Student: Which surface of the target does this minibinder cover? The target is an HTH deoR-type domain-containing protein from Lachnospiraceae.

Target sequence: MKSTSDRRLAIRDYISEKRHTTVLELMREFNVGYSTIKRDLDAITATTSFYTTQGNGGGIHATDGWYASNRYFSADQEAFLKKIQSGLQTEAEQKMMESILSAFAMPRKQTV

Starting binder: SKKEIKQIQKKIMQKEIRKNLKEASKINDLYQATGDPKVEKEQQKALNDLSDQLFAYFAKFDDLDDDPEDSRMLNKYLDIKKEFNQ

Structure prediction before any mutation:
């Protein structure tokens, strides 16, 4: 990690991806000590929805249903939705599906 | 001195953690070989106890100088836990 801010974002993303972790795991994953992890967790409470439990090395649990940004459809999910899109009958349905795909399909570099 | 006493306490706790890591490694080998549910429960308890020990250790001795044993113990624990959960 190059900065404290970058590390804190990475911890937020790690908690979101893993759903359950511990202070001990974060110490190894981010190669920082106990006090650093504790300060990082305190710092991200406003942007990360998690709770802690005592025991087992300090359990850290993402709140059910909360995820950090950057969740995208898989390639298979995107292909399925595009197949459904080709069958939609109304302009309103087409616009809604396009909005969904624009928000959650993997970003792609556009060419000229 | 106060720092010298804390270093002695640290070494005593390291010895206990290393002993428990050695035992957890033995239990892990037995579980990997047998798949026995009784061994599985024994290993879960051993890993839970180790996680509490390591947490208390790092919380208590975080203000002392870096010690290569700290990384070795942490990595050993996490490796055993990973293998157990695979």
């Amino acid at each position: 990690m190059k900065s404290t801010s970058d590390r804190r974002l990475a911890i937020r993303d790690y908690i979101s991806e893993k759903r359950h972790t511990t202070v001990l795991e974060l110490m190894r994953e981010f190669n920082v000590g106990y006090s650093t992890i504790k300060r990082d967790l305190d710092a991200i409470t406003a942007t990360t929805s998690f709770y802690t439990t005592q025991g087992n090395g300090g359990g850290i649990h993402a709140t059910d249903g909360w995820y950090a940004s950057n969740r995208y459809f898989s390639a298979d999910q995107e292909a399925f939705l595009k197949k459904i899109q080709s069958g939609l009958q109304t302009e309103a349905e087409q616009k809604m599906m396009e909005s969904i795909l624009s928000a959650f399909a993997m970003p792609r570099k556009q060419t000229v | 001195s106060k720092k010298e006493i804390k270093q002695i306490q640290k070494k005593i706790m390291q010895k206990e953690i290393r002993k428990n890591l050695k035992e957890a490694s033995k239990i892990n080998d037995l579980y990997q070989a047998t798949g026995d549910p009784k061994v599985e429960k024994e290993q879960q308890k051993a890993l839970n106890d180790l996680s509490d020990q390591l947490f208390a250790y790092f919380a208590k001795f975080d203000d002392l100088d870096d010690d290569p044993e700290d990384s070795r113990m942490l990595n050993k624990y996490l490796d055993i836990k990973k293998e157990f959960n695979q």

Tutor: It covers a helical patch and nearby loops. The target's Val23, Leu24, Met27 and Tyr34 offer hydrophobic surface, Glu25 and Arg28 add charge, and a glycine-rich loop surrounds Asn56. The binder meets them mainly with its second and third helices. All structures and outcomes here are computed and would need experimental confirmation.

Student: In the first trial, does L54W lose affinity for the target?

Tutor: Yes, a large loss is predicted. The binder's Leu54, in helix 2, rests against the target's Leu24, while the tryptophan variant has no reliable pose. The large ring may not fit where two leucines meet.

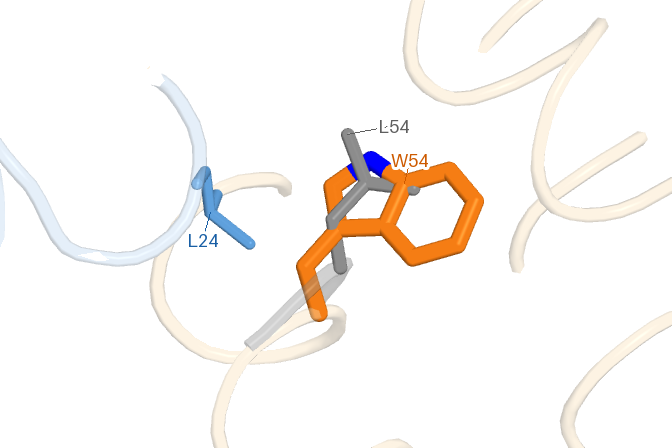
L54W beside the target's Leu24, with the old side chain gray, the new one orange and target residues blue. Each close-up shows one of several predicted models, with close polar atoms joined by dashes; some don't hold up in repeat predictions, and the text doesn't count them.

Student: Up, down or flat: binding after F58M with L74Y?

Tutor: Far down, by prediction. The binder's Phe58, in helix 2, and Leu74, in helix 3, both cover the target's Leu24 and Met27, and Leu74 also reaches Arg28. With both replaced, placement becomes uncertain. Either swap could spoil that shared packing.

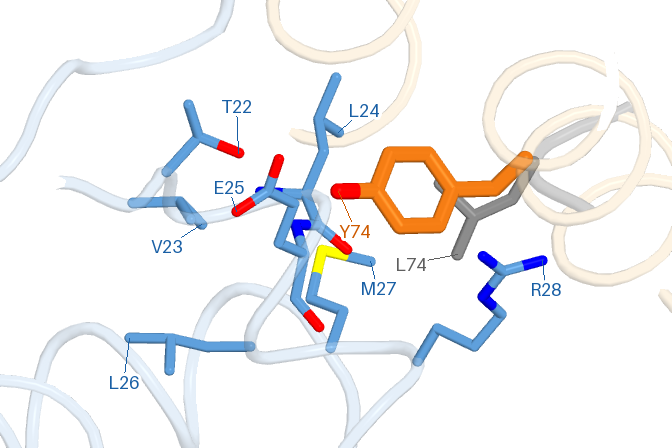
L74Y laid onto the parent's pose, near the target's Leu24, Met27 and Arg28.

Student: Is binding preserved, improved or reduced following D52N and N75D?

Tutor: Reduced, in the prediction. The binder's Asp52 lies against the target's Gly55, and its Asn75 only grazes the target's Arg28. The swaps move a negative charge from helix 2 to helix 3, but no dependable pose emerges to show which matters.

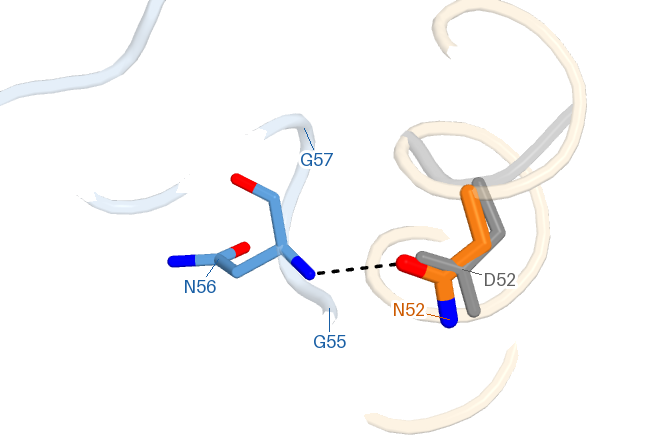
D52N near the target's Gly55, Asn56 and Gly57.

Student: Should A59L with L74F be considered a gain-of-binding variant?

Tutor: No, it is expected to lose heavily. The binder's small Ala59 sits against the target's Tyr34, and its Leu74 against the Leu24, Met27 and Arg28 patch. Both grow, so crowding is plausible, though the variant's position is too uncertain to tell.

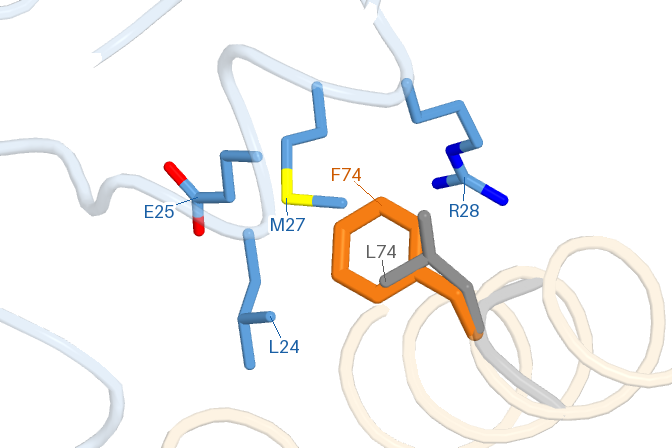
L74F overlaid on the parent's pose, by the target's Leu24, Met27 and Arg28.

Student: With L74H and D79E, is binding tighter or looser than for the parent sequence?

Tutor: Much looser, as modelled, with no settled pose. Histidine puts a polar ring in place of the binder's Leu74. Glutamate keeps the charge of the binder's Asp79, which forms a salt bridge with the target's Arg28, but lengthens its reach. I suspect the histidine, though neither swap is isolated.

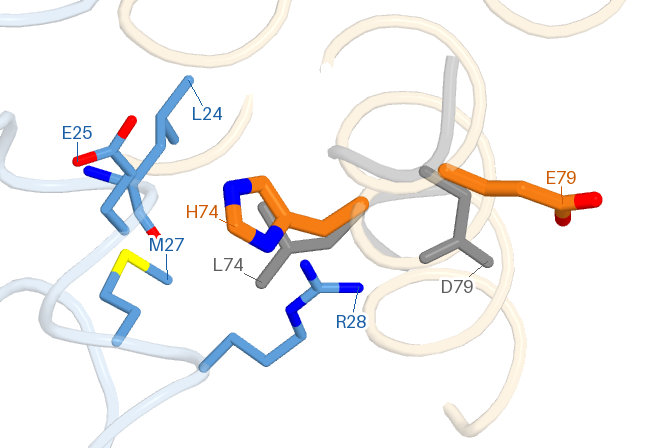
L74H and D79E laid onto the parent's pose, near the target's Leu24, Glu25, Met27 and Arg28.

Student: Is it fair to say that D52Q with F58K outperforms the parent sequence?

Tutor: No, it is predicted to do far worse. The binder gives up the aspartate beside the target's Gly55 and the ring covering the target's Leu24 and Met27. No trustworthy complex results. Burying lysine's charge would probably be costly, but the glutamine may contribute too.

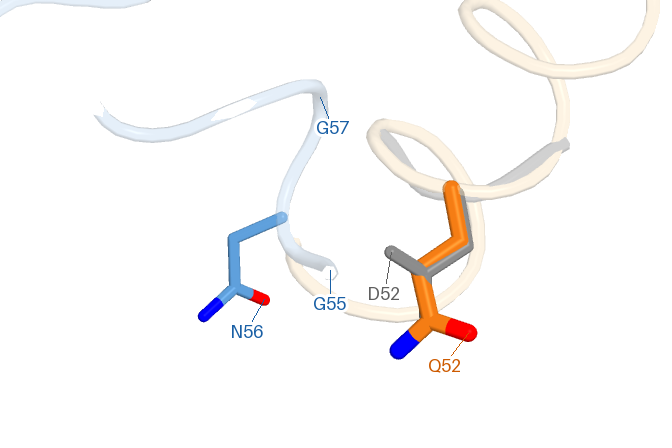
D52Q overlaid on the parent's pose, by the target's Gly55, Asn56 and Gly57.

Student: Do S51Q and F55A together cost affinity?

Tutor: No, they gain predicted affinity, and both enter the parent sequence. In helix 2, the binder's Ser51 skims the target's Leu24 and Gly57, whereas Gln51 lightly touches Thr22, Leu24 and Gly58. The binder's Phe55 presses on the target's Val23 and Tyr34, whereas Ala55 just brushes Leu24 and Tyr34. Such light contacts hardly explain the gain. Losing the ring may let the helix settle, or glutamine's reach may help.

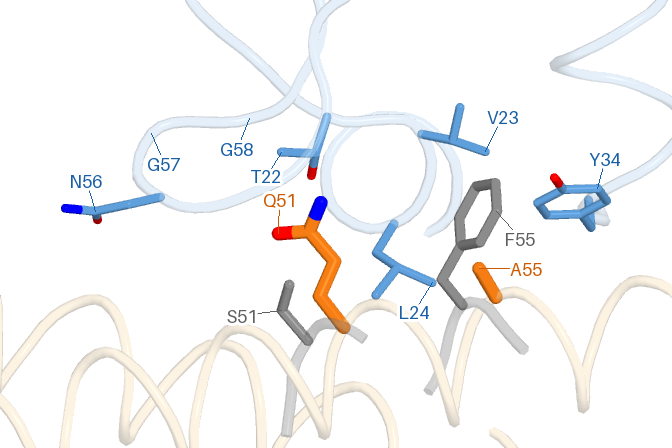
F55A and S51Q near the target's Thr22, Val23, Leu24, Tyr34 and Gly58.

Student: On that new parent, which way does binding go with F58M and L74F?

Tutor: Sharply down, in the prediction. The binder's Phe58 now spans the target's Leu24, Met27 and Tyr34, next to the patch under the binder's Leu74. The replacements are hydrophobic, yet yield no credible pose, suggesting that shape matters at one or both positions.

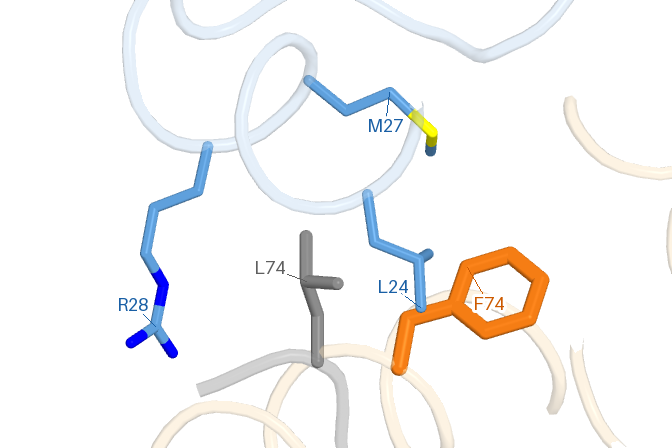
L74F beside the target's Leu24, Met27 and Arg28.

Student: Does R72Y preserve, improve or reduce binding?

Tutor: Predicted binding is preserved. Neither arginine nor tyrosine at this position in the binder's helix 3 keeps in contact with the target. The swap is not carried forward.

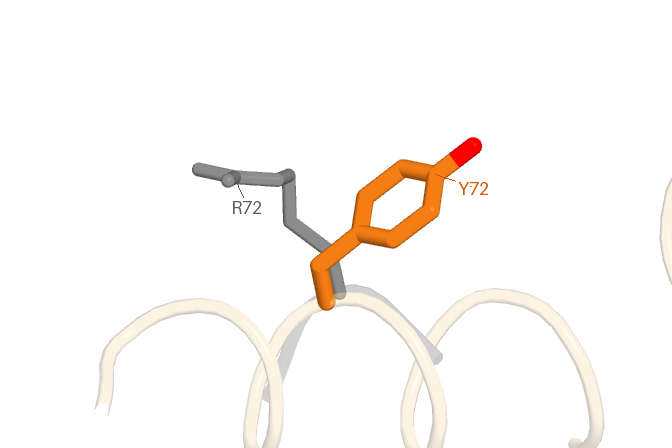
R72Y, with no target residue close enough to be drawn.

Student: Does M73L with K82E count as a gain of binding?

Tutor: Yes, a gain is predicted, and both swaps are kept. The binder's position 73 makes no lasting target contact as methionine or leucine. Its Lys82 makes none either, but Glu82 forms a salt bridge with the target's Arg28. Reversing the charge near that arginine is the likelier cause, although an indirect effect of Leu73 remains possible.

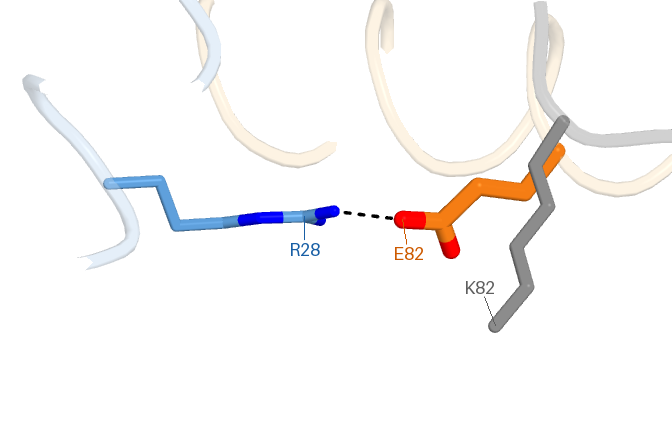
K82E beside the target's Arg28.

Student: Do Q51I and L78E make the binder hold more tightly or more loosely?

Tutor: Far more loosely, by computation, and its placement is unresolved. In the current parent, the binder's Gln51 hydrogen-bonds to the backbone of the target's Gly58, which isoleucine's side chain cannot do. The binder's Leu78 lies across the target's Glu25 and Arg28, where a glutamate might be repelled by Glu25. Either change could be responsible.

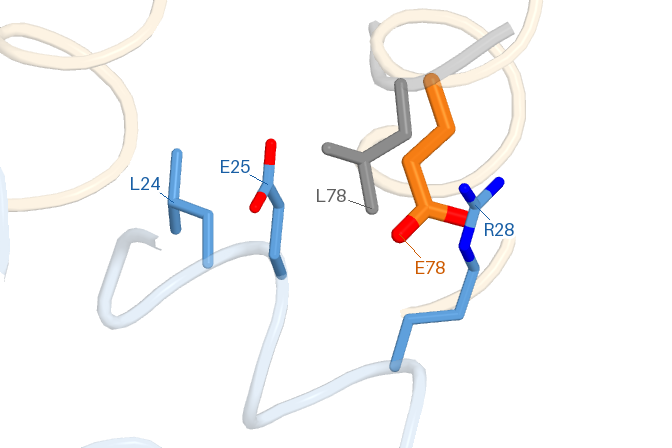
L78E laid onto the parent's pose, near the target's Leu24, Glu25 and Arg28.

Student: Does F58D alone outperform the parent sequence?

Tutor: No, its predicted binding falls far short. The binder loses the ring joining the target's Leu24, Met27 and Tyr34, and no convincing pose remains. A short, charged aspartate presumably cannot cover that hydrophobic surface. This single swap shows that the position matters in itself.

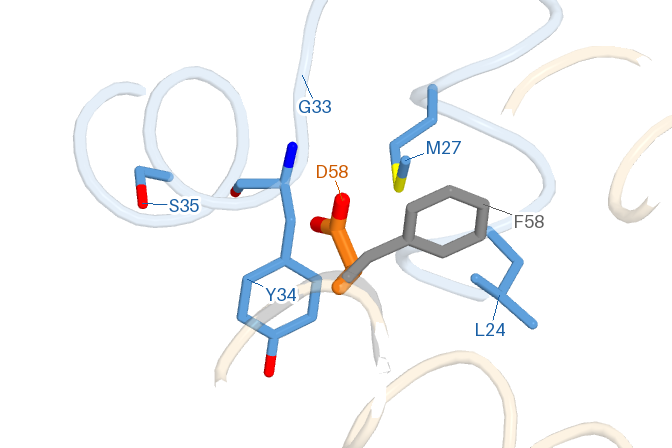
F58D overlaid on the parent's pose, by the target's Leu24, Met27 and Tyr34.

Student: Is affinity lost with A55E?

Tutor: No, predicted affinity rises, and Glu55 joins the parent sequence. Where the binder's alanine scarcely reaches the target's Leu24 and Tyr34, glutamate nestles against both. No salt bridge appears, so its methylene groups probably supply the packing, with more reach than alanine and more flexibility than the original phenylalanine.

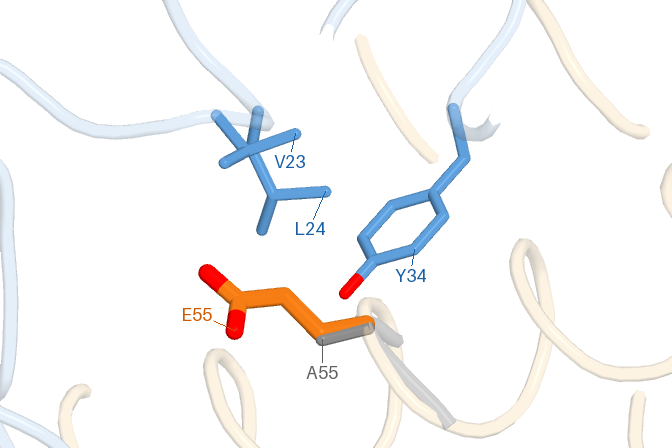
A55E near the target's Val23, Leu24 and Tyr34.

Student: And after L74E: up, down or flat?

Tutor: Steeply down, as modelled. The binder's Glu74 still touches the target's Met27 and Arg28, and even hydrogen-bonds to the Arg28 backbone, but it loses leucine's contact with the target's Leu24. The new bond apparently cannot repay the lost hydrophobic packing.

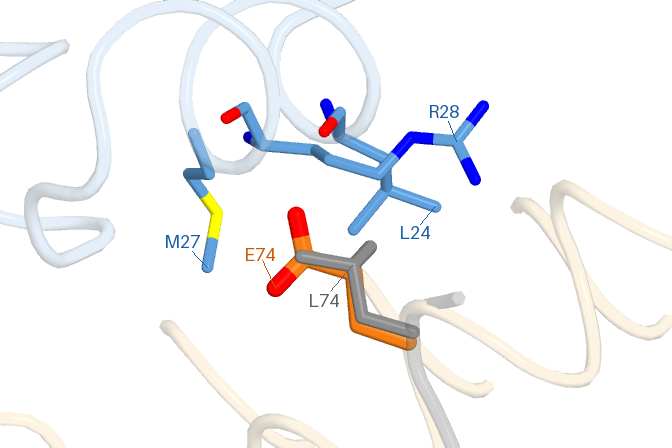
L74E beside the target's Leu24, Met27 and Arg28.

Student: With L74Y by itself, is binding improved, preserved or reduced?

Tutor: The prediction is greatly reduced binding. Tyrosine also keeps the target's Met27 and Arg28 while losing Leu24. Elsewhere, the binder's Asp62 gains packing against the target's Ser35, but its Glu55 leaves the target's Tyr34. Leucine's compact, branched shape seems to suit this site, which fits the poor showing of the phenylalanine and histidine variants too.

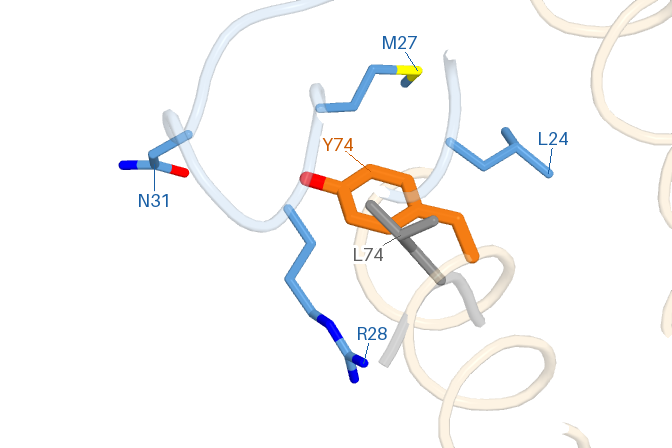
L74Y near the target's Leu24, Met27, Arg28 and Asn31.

Student: Would you call L78W a gain-of-binding swap?

Tutor: No, it is expected to lose binding. The binder's Trp78 keeps leucine's contacts with the target's Glu25 and Arg28 and adds Leu24, while the binder's Gln51 gains packing on the target's Thr22 and Leu24. However, the binder's Leu74 loses the target's Met27 and Arg28, and its Glu55 loses Tyr34. The bulky ring seems to win contacts at the expense of more useful ones.

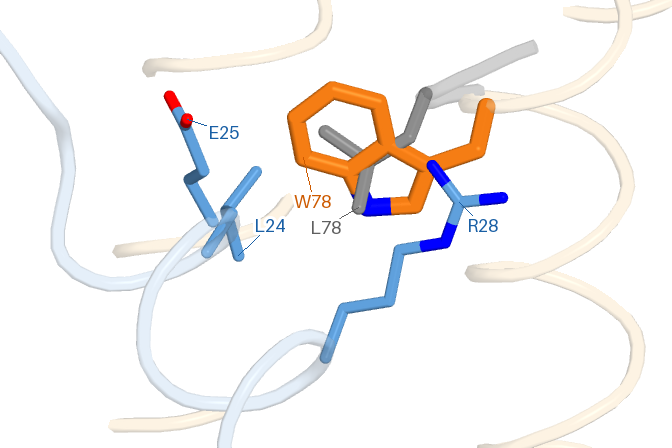
L78W beside the target's Leu24, Glu25 and Arg28.

Student: Does D49N bind more tightly or more loosely than the parent sequence?

Tutor: Neither; it is predicted to bind about as well. The binder's Asp49, in helix 2, only grazes the target's Asn56, and asparagine makes no regular contact. There seems little to lose, and the parent stays.

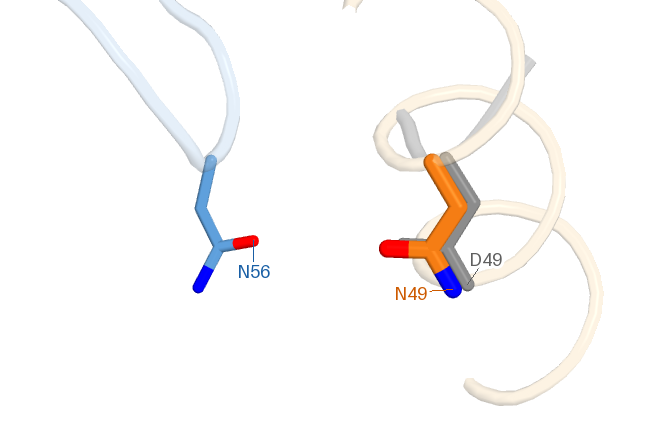
D49N near the target's Asn56.

Student: Does R72Y outperform the parent sequence in its present form?

Tutor: No, predicted performance is on par. The binder's position 72 again stays clear of the target with either side chain, so arginine remains.

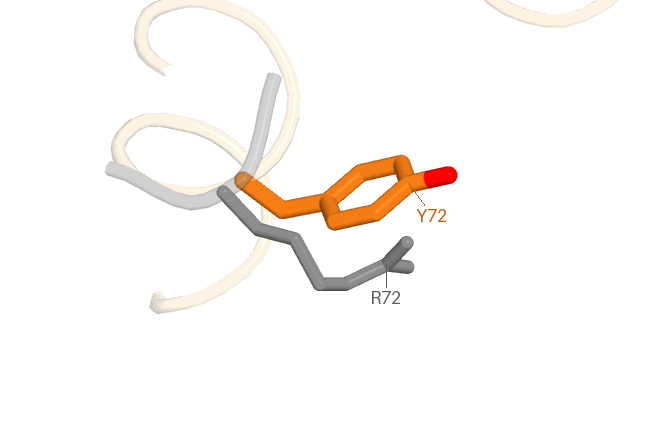
R72Y, with no target residue near enough to appear.

Student: Which design is best overall?

Tutor: The one carrying S51Q, F55E, M73L and K82E. Its predicted binding is far better than the starting binder's, and its interface is modelled with confidence.

Final binder: SKKEIKQIQKKIMQKEIRKNLKEASKINDLYQATGDPKVEKEQQKALNDLQDQLEAYFAKFDDLDDDPEDSRLLNKYLDIKEEFNQ

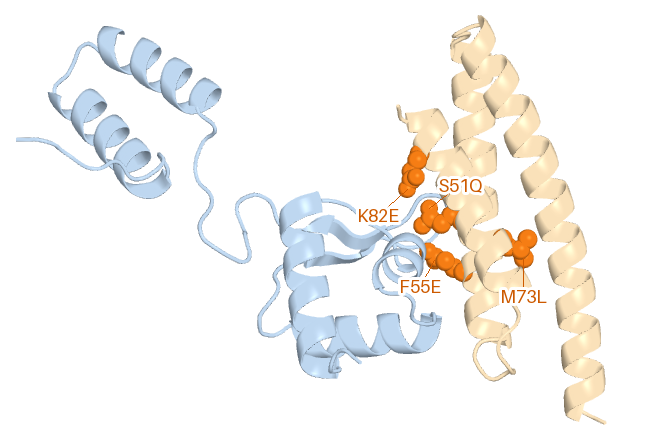
The final complex, with the target pale blue, the binder pale orange and side chains that differ from the start as orange spheres.

Student: So what does this target want from a binder?

Tutor: The predictions favor closely fitted hydrophobic cover over the target's Leu24, Met27 and Tyr34. On the binder, that means leucine at 54 and 74 and phenylalanine at 58, supported by Ala59 and Tyr77. Leucine also suits position 78, and flexible glutamate does better than alanine at 55.

Around that core, they favor complementary polar groups. The binder's Asp79 and Glu82 pair with the target's Arg28, and its Lys81 with Glu25. The binder's Asn48, Gln51 and Asp62 hydrogen-bond to the target's Asn56, Gly58 backbone and Ser35, respectively, though none of these pairings is tested alone.

The binder's positions 49 and 72 tolerate the swaps tried. What the predictions disfavor is tryptophan at 54 or 78, a ring at 74, and an acidic side chain at 58 or 74, even when the swap brings a new contact.